A lone tyrosine sat among small residues, arginines and a methionine on a mostly helical face of the target, an HTH HARE-type domain-containing protein from Planctomycetes bacterium ADurb.Bin126. All complexes described here were modelled, and all binding outcomes were predicted from them rather than measured.

Target sequence: MPTDPAVVDKLEQLAAAIAGYADPRRASDEWKQVYKLLQKTDLPSAQIAGAVGMRDPARLAGAIEAIRTPVEAPPPVEPPNADVCRKAFQAFRKRLELTTLDEESTLGHGPLSKGAGHAVAAIVPPNEWPEPVWQELVRQGKLRHIGRGFYALAK

Starting minibinder, 68 residues: GYIYIDMMDGTIEVPKEYKKELKELLKILKEIRKYLIILVEKYGFKNAHYVPEVGFFIDGIEEALENN

Co-folded model of the target and the binder:
Amino acid sequence: MPTDPAVVDKLEQLAAAIAGYADPRRASDEWKQVYKLLQKTDLPSAQIAGAVGMRDPARLAGAIEAIRTPVEAPPPVEPPNADVCRKAFQAFRKRLELTTLDEESTLGHGPLSKGAGHAVAAIVPPNEWPEPVWQELVRQGKLRHIGRGFYALAK
Amino acid sequence: GYIYIDMMDGTIEVPKEYKKELKELLKILKEIRKYLIILVEKYGFKNAHYVPEVGFFIDGIEEALENN
Repeated sequence: MPTDPAVVDKLEQLAAAIAGYADPRRASDEWKQVYKLLQKTDLPSAQIAGAVGMRDPARLAGAIEAIRTPVEAPPPVEPPNADVCRKAFQAFRKRLELTTLDEESTLGHGPLSKGAGHAVAAIVPPNEWPEPVWQELVRQGKLRHIGRGFYALAK
Repeated sequence: GYIYIDMMDGTIEVPKEYKKELKELLKILKEIRKYLIILVEKYGFKNAHYVPEVGFFIDGIEEALENN
């Protein structure tokens, strides 16, 4: 949904007020309002935090320009390439297998599965692939997201 | 009496006898903010929202101390 023009207008007013400070970082009330308004936009939270956390007028100006200039809706995020997903899934299974072997090598060994073919083992997936890859594997029914970055094989 | 620290969503009340401890907390928060910035900018720490939020807490404390 496009950002409300009133939000953009207010952000520009706040940016001008911030520029009027001898030290823009001291414009605390203005930066608080900027933070609240930017959170109502579709900007990535990292970009919002970078502009407001650093209290950087140039980053704020860039954020406003990004909101004002409708990016052609990025093409729907293409699902990660099927070959990428296949490789990621293979790596996930390999890491899971290695984790199972480590547990079998310690006296604290326990079955990763409940025996009846339902594997409950959850791991943090390899970091070579970004989160969209793992979410796509969940969408495909190959993985299940357990929470806090842990994934398990779907069954 | 109390020192009143304005936050984005409310007010924190600190008894005036703890003014020294509040000043020490301020020093610690400024160091925390410094390292949070490093984590975000150099190492891609995904919880970047802590940087602006710690900054607002610092501002609230500084304003409260100036008024007391």

The binder's first helix lay against target Gly53, Met54 and Arg59, while its second set Pro52 and Phe56 against the tyrosine, target Tyr35. Every swap was made in the best binder so far, called the parent sequence.

The first trial put methionine in place of Ile37, which touched target Met54, and serine in place of Asp59, which bonded to target Ser28 and Arg55. The variant ranked higher and became the parent sequence. Met37 spread over target Ala49, Gly50 and Met54, and Ser59 hydrogen-bonded to target Arg55. Methionine's flexible reach may have suited this patch.

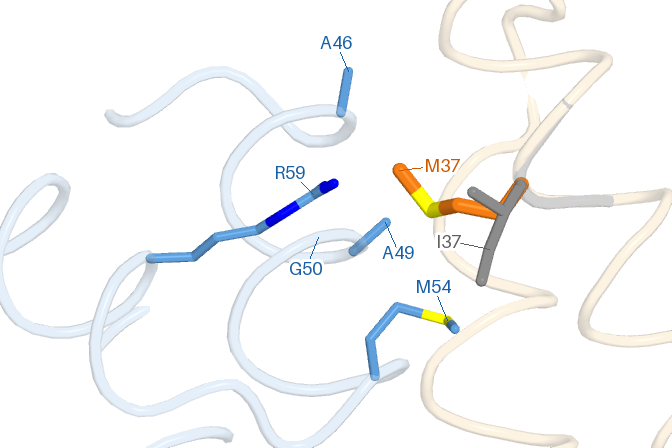
Methionine (orange) in place of Ile37 (gray, overlaid on the new pose), with target Ala49, Gly50 and Met54 (blue). Throughout, dashed lines are the polar contacts of just the one model drawn; only those that persist from model to model count as bonds in the text.

Asparagine in place of Arg33 came with threonine in place of Lys46. The arginine had hydrogen-bonded to the backbone of target Gly53 and leaned on Met54; the loop lysine grazed target Ser45. The calculation strongly disfavored the pair and found no reliable pose. Asparagine was perhaps too short to reach that backbone.

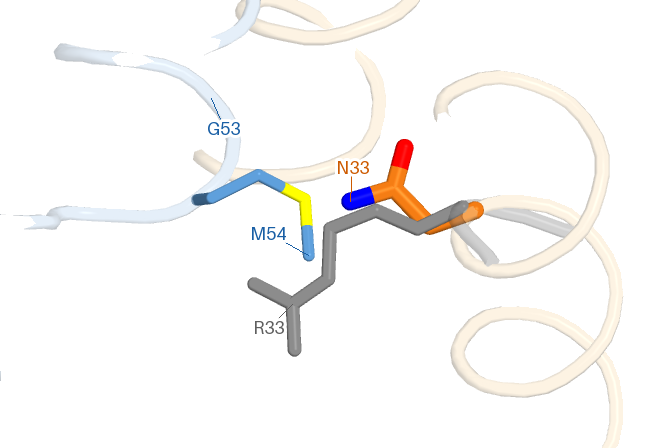
Asparagine in place of Arg33, overlaid on the parent's pose, with target Gly53 and Met54.

Next came proline in place of Glu41, the salt-bridge partner of target Arg59, and alanine in place of Glu53, which brushed target Tyr35. Binding was predicted to weaken greatly, with no convincing arrangement. Proline removed a charge and probably disturbed the first helix.

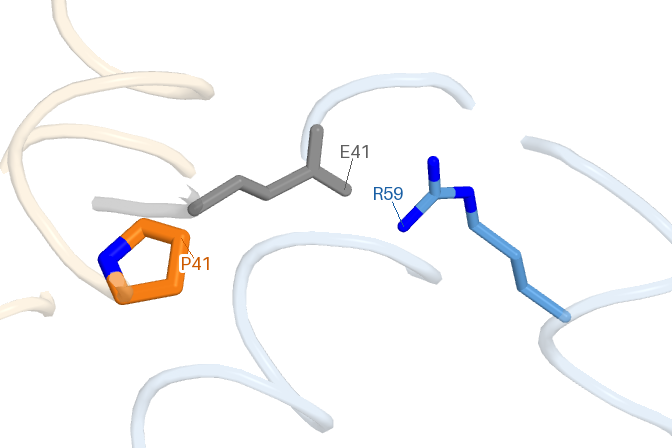
Proline in place of Glu41, with target Arg59.

The fourth trial combined valine in place of Met7, tyrosine in place of Gly55 and leucine in place of Phe56. The first two positions had little target contact, whereas Phe56 lay against target Trp31, Lys32, Tyr35 and Val52. The design ranked far lower, its placement uncertain. Losing the broad ring or crowding position 55 could explain this.

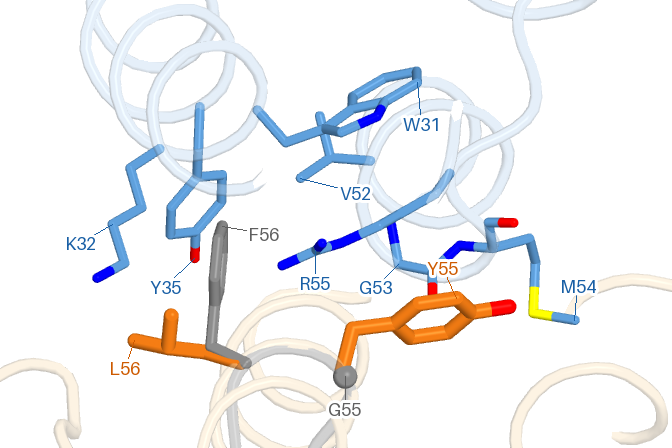
Leucine in place of Phe56 and tyrosine in place of Gly55, overlaid on the parent's pose, with target Trp31, Tyr35 and Gly53.

Tyrosine in place of Pro52, which nestled among target Tyr35, Ala49, Val52 and Gly53, accompanied tryptophan in place of Ser59, the partner of target Arg55. Expected affinity fell sharply, and no dependable complex emerged. The large rings may have kept the second helix from seating.

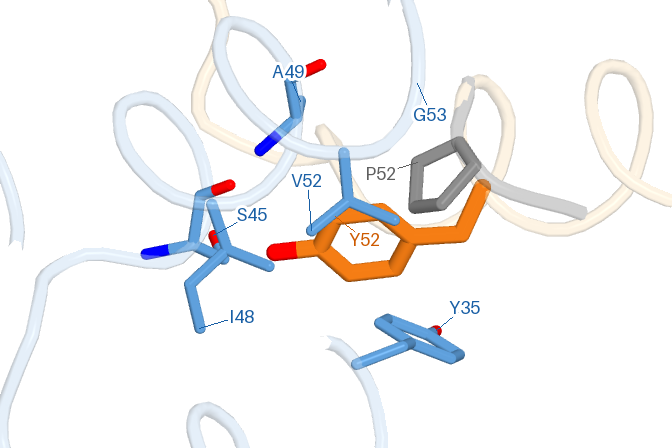
Tyrosine in place of Pro52, overlaid on the parent's pose, with target Tyr35, Ala49 and Val52.

Tyrosine in place of Pro52 was then paired with aspartate in place of Glu66, which bridged to target Arg26. The modelled interaction got weaker. Asp66 kept the salt bridge, but Tyr52 rested only on target Tyr35, suggesting a poor fit. The milder loss hinted that Trp59 had added to the previous damage.

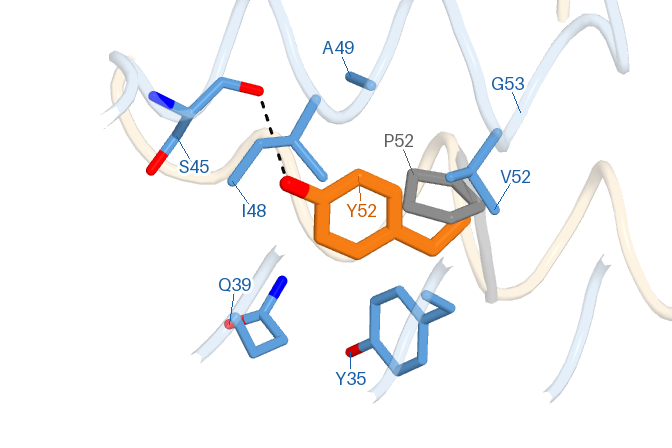
Tyrosine in place of Pro52, with target Tyr35, Ala49, Val52 and Gly53.

The seventh trial placed isoleucine in place of Met37, which covered target Ala49, Gly50 and Met54, and methionine in place of Ser59, bonded to target Arg55. It was heavily disfavored by the calculation and could not be placed reliably. Shorter reach at 37 and a missing hydroxyl at 59 were both plausible causes.

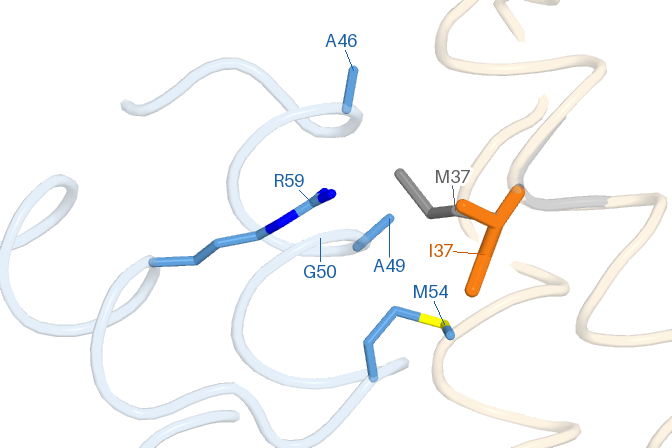
Isoleucine in place of Met37, overlaid on the parent's pose, with target Ala49, Gly50 and Met54.

The second helix next received threonine in place of Ala48, which touched target Ser45, and glycine in place of Glu63, which hydrogen-bonded to target Ser28. These swaps were predicted to strengthen binding and were kept. Thr48 hydrogen-bonded to target Ser45 and reached Ala46, probably outweighing the bond lost at 63.

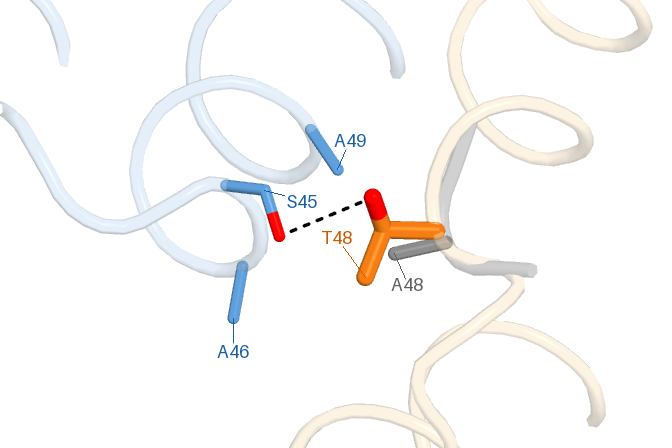
Threonine in place of Ala48, the old binder overlaid, with target Ser45, Ala46 and Ala49.

The ninth trial brought leucine in place of Met8, isoleucine in place of Pro52 and glutamate in place of Gly63. On the target, the loop methionine had touched Lys32, Tyr35 and Lys36, the proline Tyr35 and Ala49, and the glycine, faintly, Arg26. The calculation favored the set, which was carried forward. Leu8 retained only target Tyr35, but Ile52 added target Val52, and Glu63 regained the bond to target Ser28. Either gain could have helped.

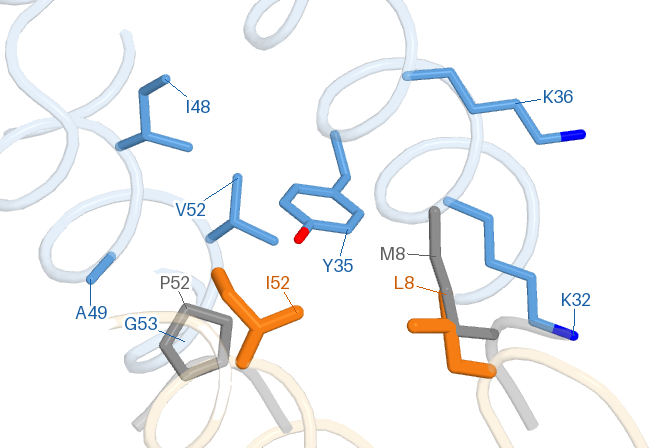
Isoleucine in place of Pro52 and leucine in place of Met8, with target Lys32, Tyr35, Ala49 and Val52.

Phenylalanine in place of Arg33, tyrosine in place of Val51 and aspartate in place of Glu66 altered the respective partners of target Gly53, Ala49 and Arg26. The variant ranked much lower and lacked a trustworthy pose. Since Asp66 had earlier preserved its salt bridge, suspicion fell on the rings: one could not replace arginine's hydrogen bond, and the other may have crowded the interface.

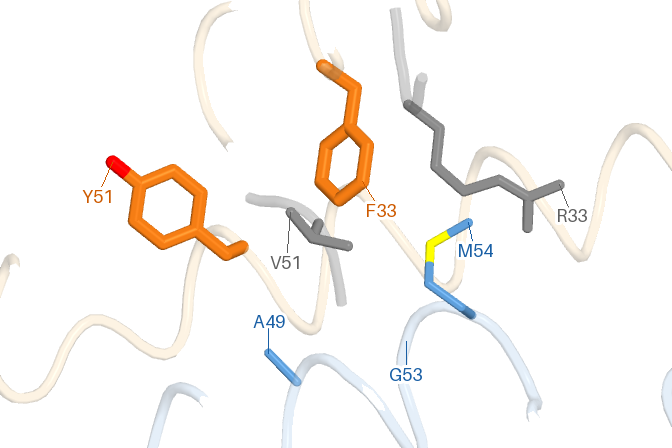
Phenylalanine in place of Arg33 and tyrosine in place of Val51, with target Ala49, Gly53 and Met54.

Another trial introduced proline in place of Val40, tyrosine in place of Lys46 and alanine in place of Val51. The valines had rested on target Ala46 and Ala49, and the lysine skimmed target Ser45. Predicted binding weakened severely, leaving the geometry unresolved. A kinked helix and thinner nonpolar packing were possible reasons.

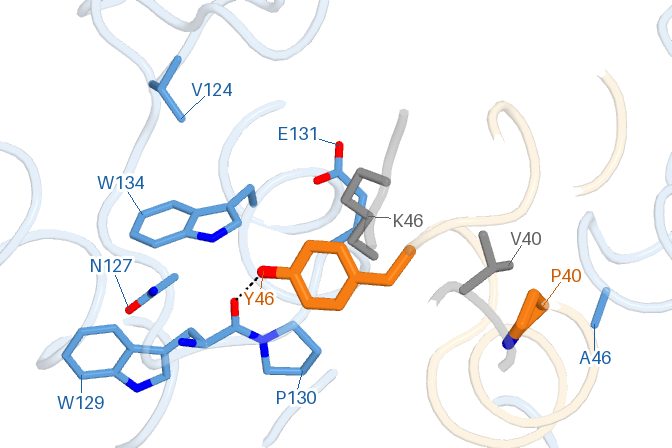
Tyrosine in place of Lys46 and proline in place of Val40, with target Ala46, Trp129 and Trp134.

Glutamate in place of Met37, then lying over target Ala49 and Gly50, came with glutamine in place of Glu62, which scarcely reached target Arg26. The pair was expected to reduce affinity greatly, and no clear binding mode appeared. Burying a carboxylate against uncharged residues was probably costly.

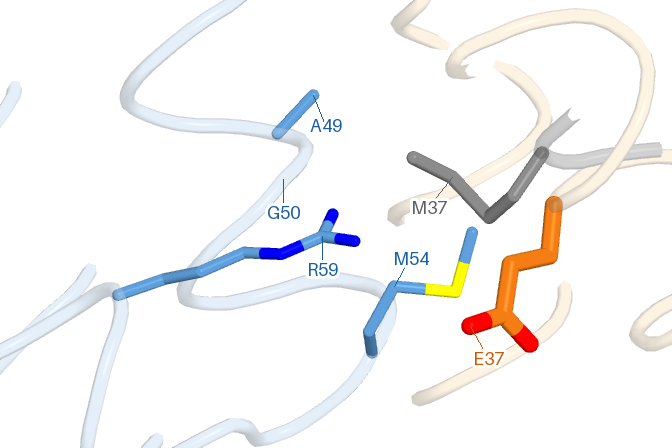
Glutamate in place of Met37, with target Ala49, Gly50, Met54 and Arg59.

Lysine in place of the same Met37 was combined with alanine in place of Thr48, bonded to target Ser45, and proline in place of Ile52, which met target Tyr35, Ala49 and Val52. The modelled interaction got much weaker. The binder shifted, Lys37 and Ala48 made only glancing contact, and Arg33 lost its bond to target Gly53. Charge at 37 again seemed unsuitable, though its effect was not isolated.

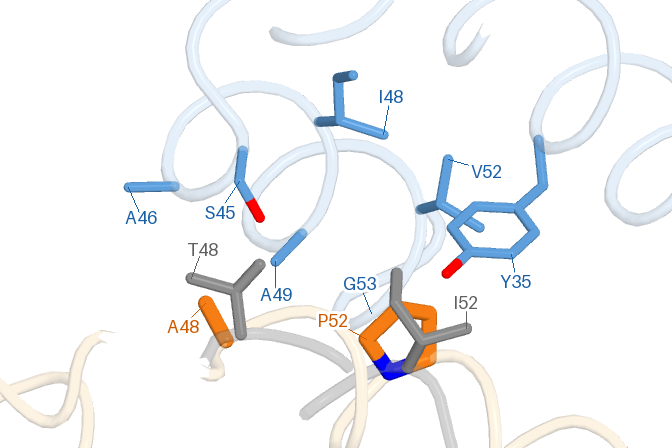
Proline in place of Ile52 and alanine in place of Thr48, with target Tyr35, Ser45 and Ala49.

The fourteenth trial put glutamine in place of Asn47, a loop residue grazing target Arg148, and aspartate in place of Ser59, still bonded to target Arg55. Expected to enhance affinity, both entered the parent sequence. Gln47 made no lasting contact, but Asp59 formed salt bridges with target Arg25, Arg26 and Arg55, the likelier source of the gain. The starting Asp59 had reached only Arg55 in that cluster, so its value apparently depended on the surrounding design.

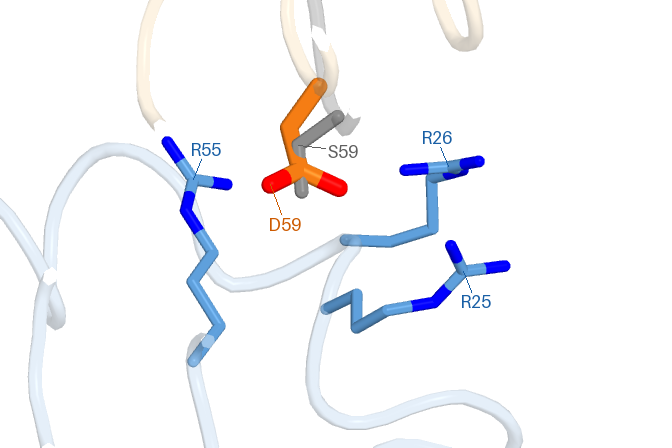
Aspartate in place of Ser59, with target Arg25, Arg26 and Arg55.

Tryptophan in place of that Asp59 followed, with leucine in place of Gly55, which brushed target Gly53, and asparagine in place of Tyr43, which had no persistent target partner. The design ranked lower. In a shifted pose, Leu55 and Trp59 both engaged target Gly53, and the tryptophan also lay against target Arg25, Met54 and Arg55. The added packing seemingly failed to repay the lost salt bridges and the hydrogen bonds lost by binder Arg33 and Thr48.

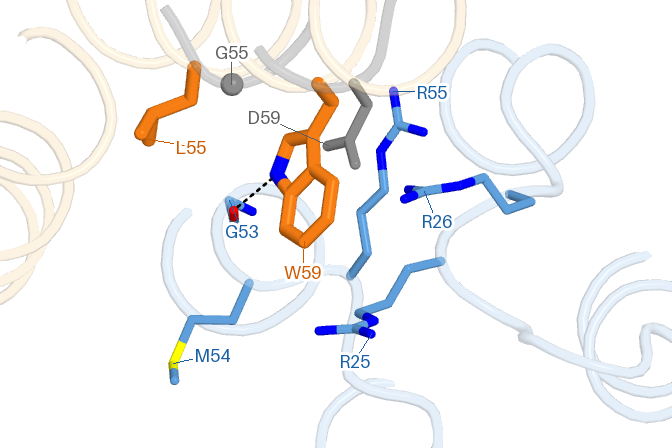
Tryptophan in place of Asp59 and leucine in place of Gly55, the old binder overlaid, with target Arg25, Gly53 and Arg55.

Isoleucine in place of Glu41, aspartate in place of Thr48 and proline in place of Ile52 changed the residues facing target Arg59, Ser45 and the patch around Tyr35. The calculation disfavored them by a wide margin. The binder moved, and although Asp48 still bonded to target Ser45, Ile41 lost the salt bridge and Pro52 missed target Ile48. Both losses may have contributed.

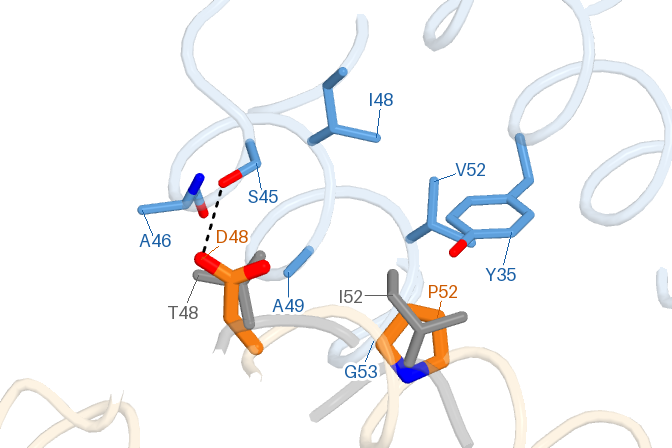
Proline in place of Ile52 and aspartate in place of Thr48, with target Tyr35, Ser45 and Ile48.

The best design came from the fourteenth trial. It ranked far higher than the start, had a confidently predicted interface, and differed by Leu8, Met37, Gln47, Thr48 and Ile52.

Final sequence: GYIYIDMLDGTIEVPKEYKKELKELLKILKEIRKYLMILVEKYGFKQTHYVIEVGFFIDGIEEALENN

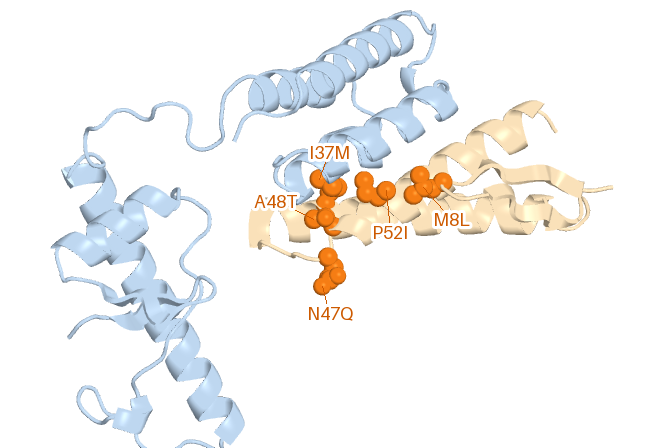
The final complex, with the target pale blue, the binder pale orange and side chains differing from the start as orange spheres.

Because swaps always came in groups, individual preferences remained inferences. The predictions favored a nonpolar center: flexible Met37 over target Gly50 and Met54, Val40 and Val51 on the target's alanines, branched Ile52 beside target Tyr35, and aromatic Phe56 against target Lys32 and Val52. Around it they favored hydrogen bonds from binder Arg33 and Thr48 to target Gly53 and Ser45, an acid at 41 for target Arg59, and acids at 59, 62 and 66 for the target's arginine cluster. They disfavored binders with charge at 37, proline at 40 or 41, large side chains at 55 or 59, or aromatic rings at 33, 51 or 52.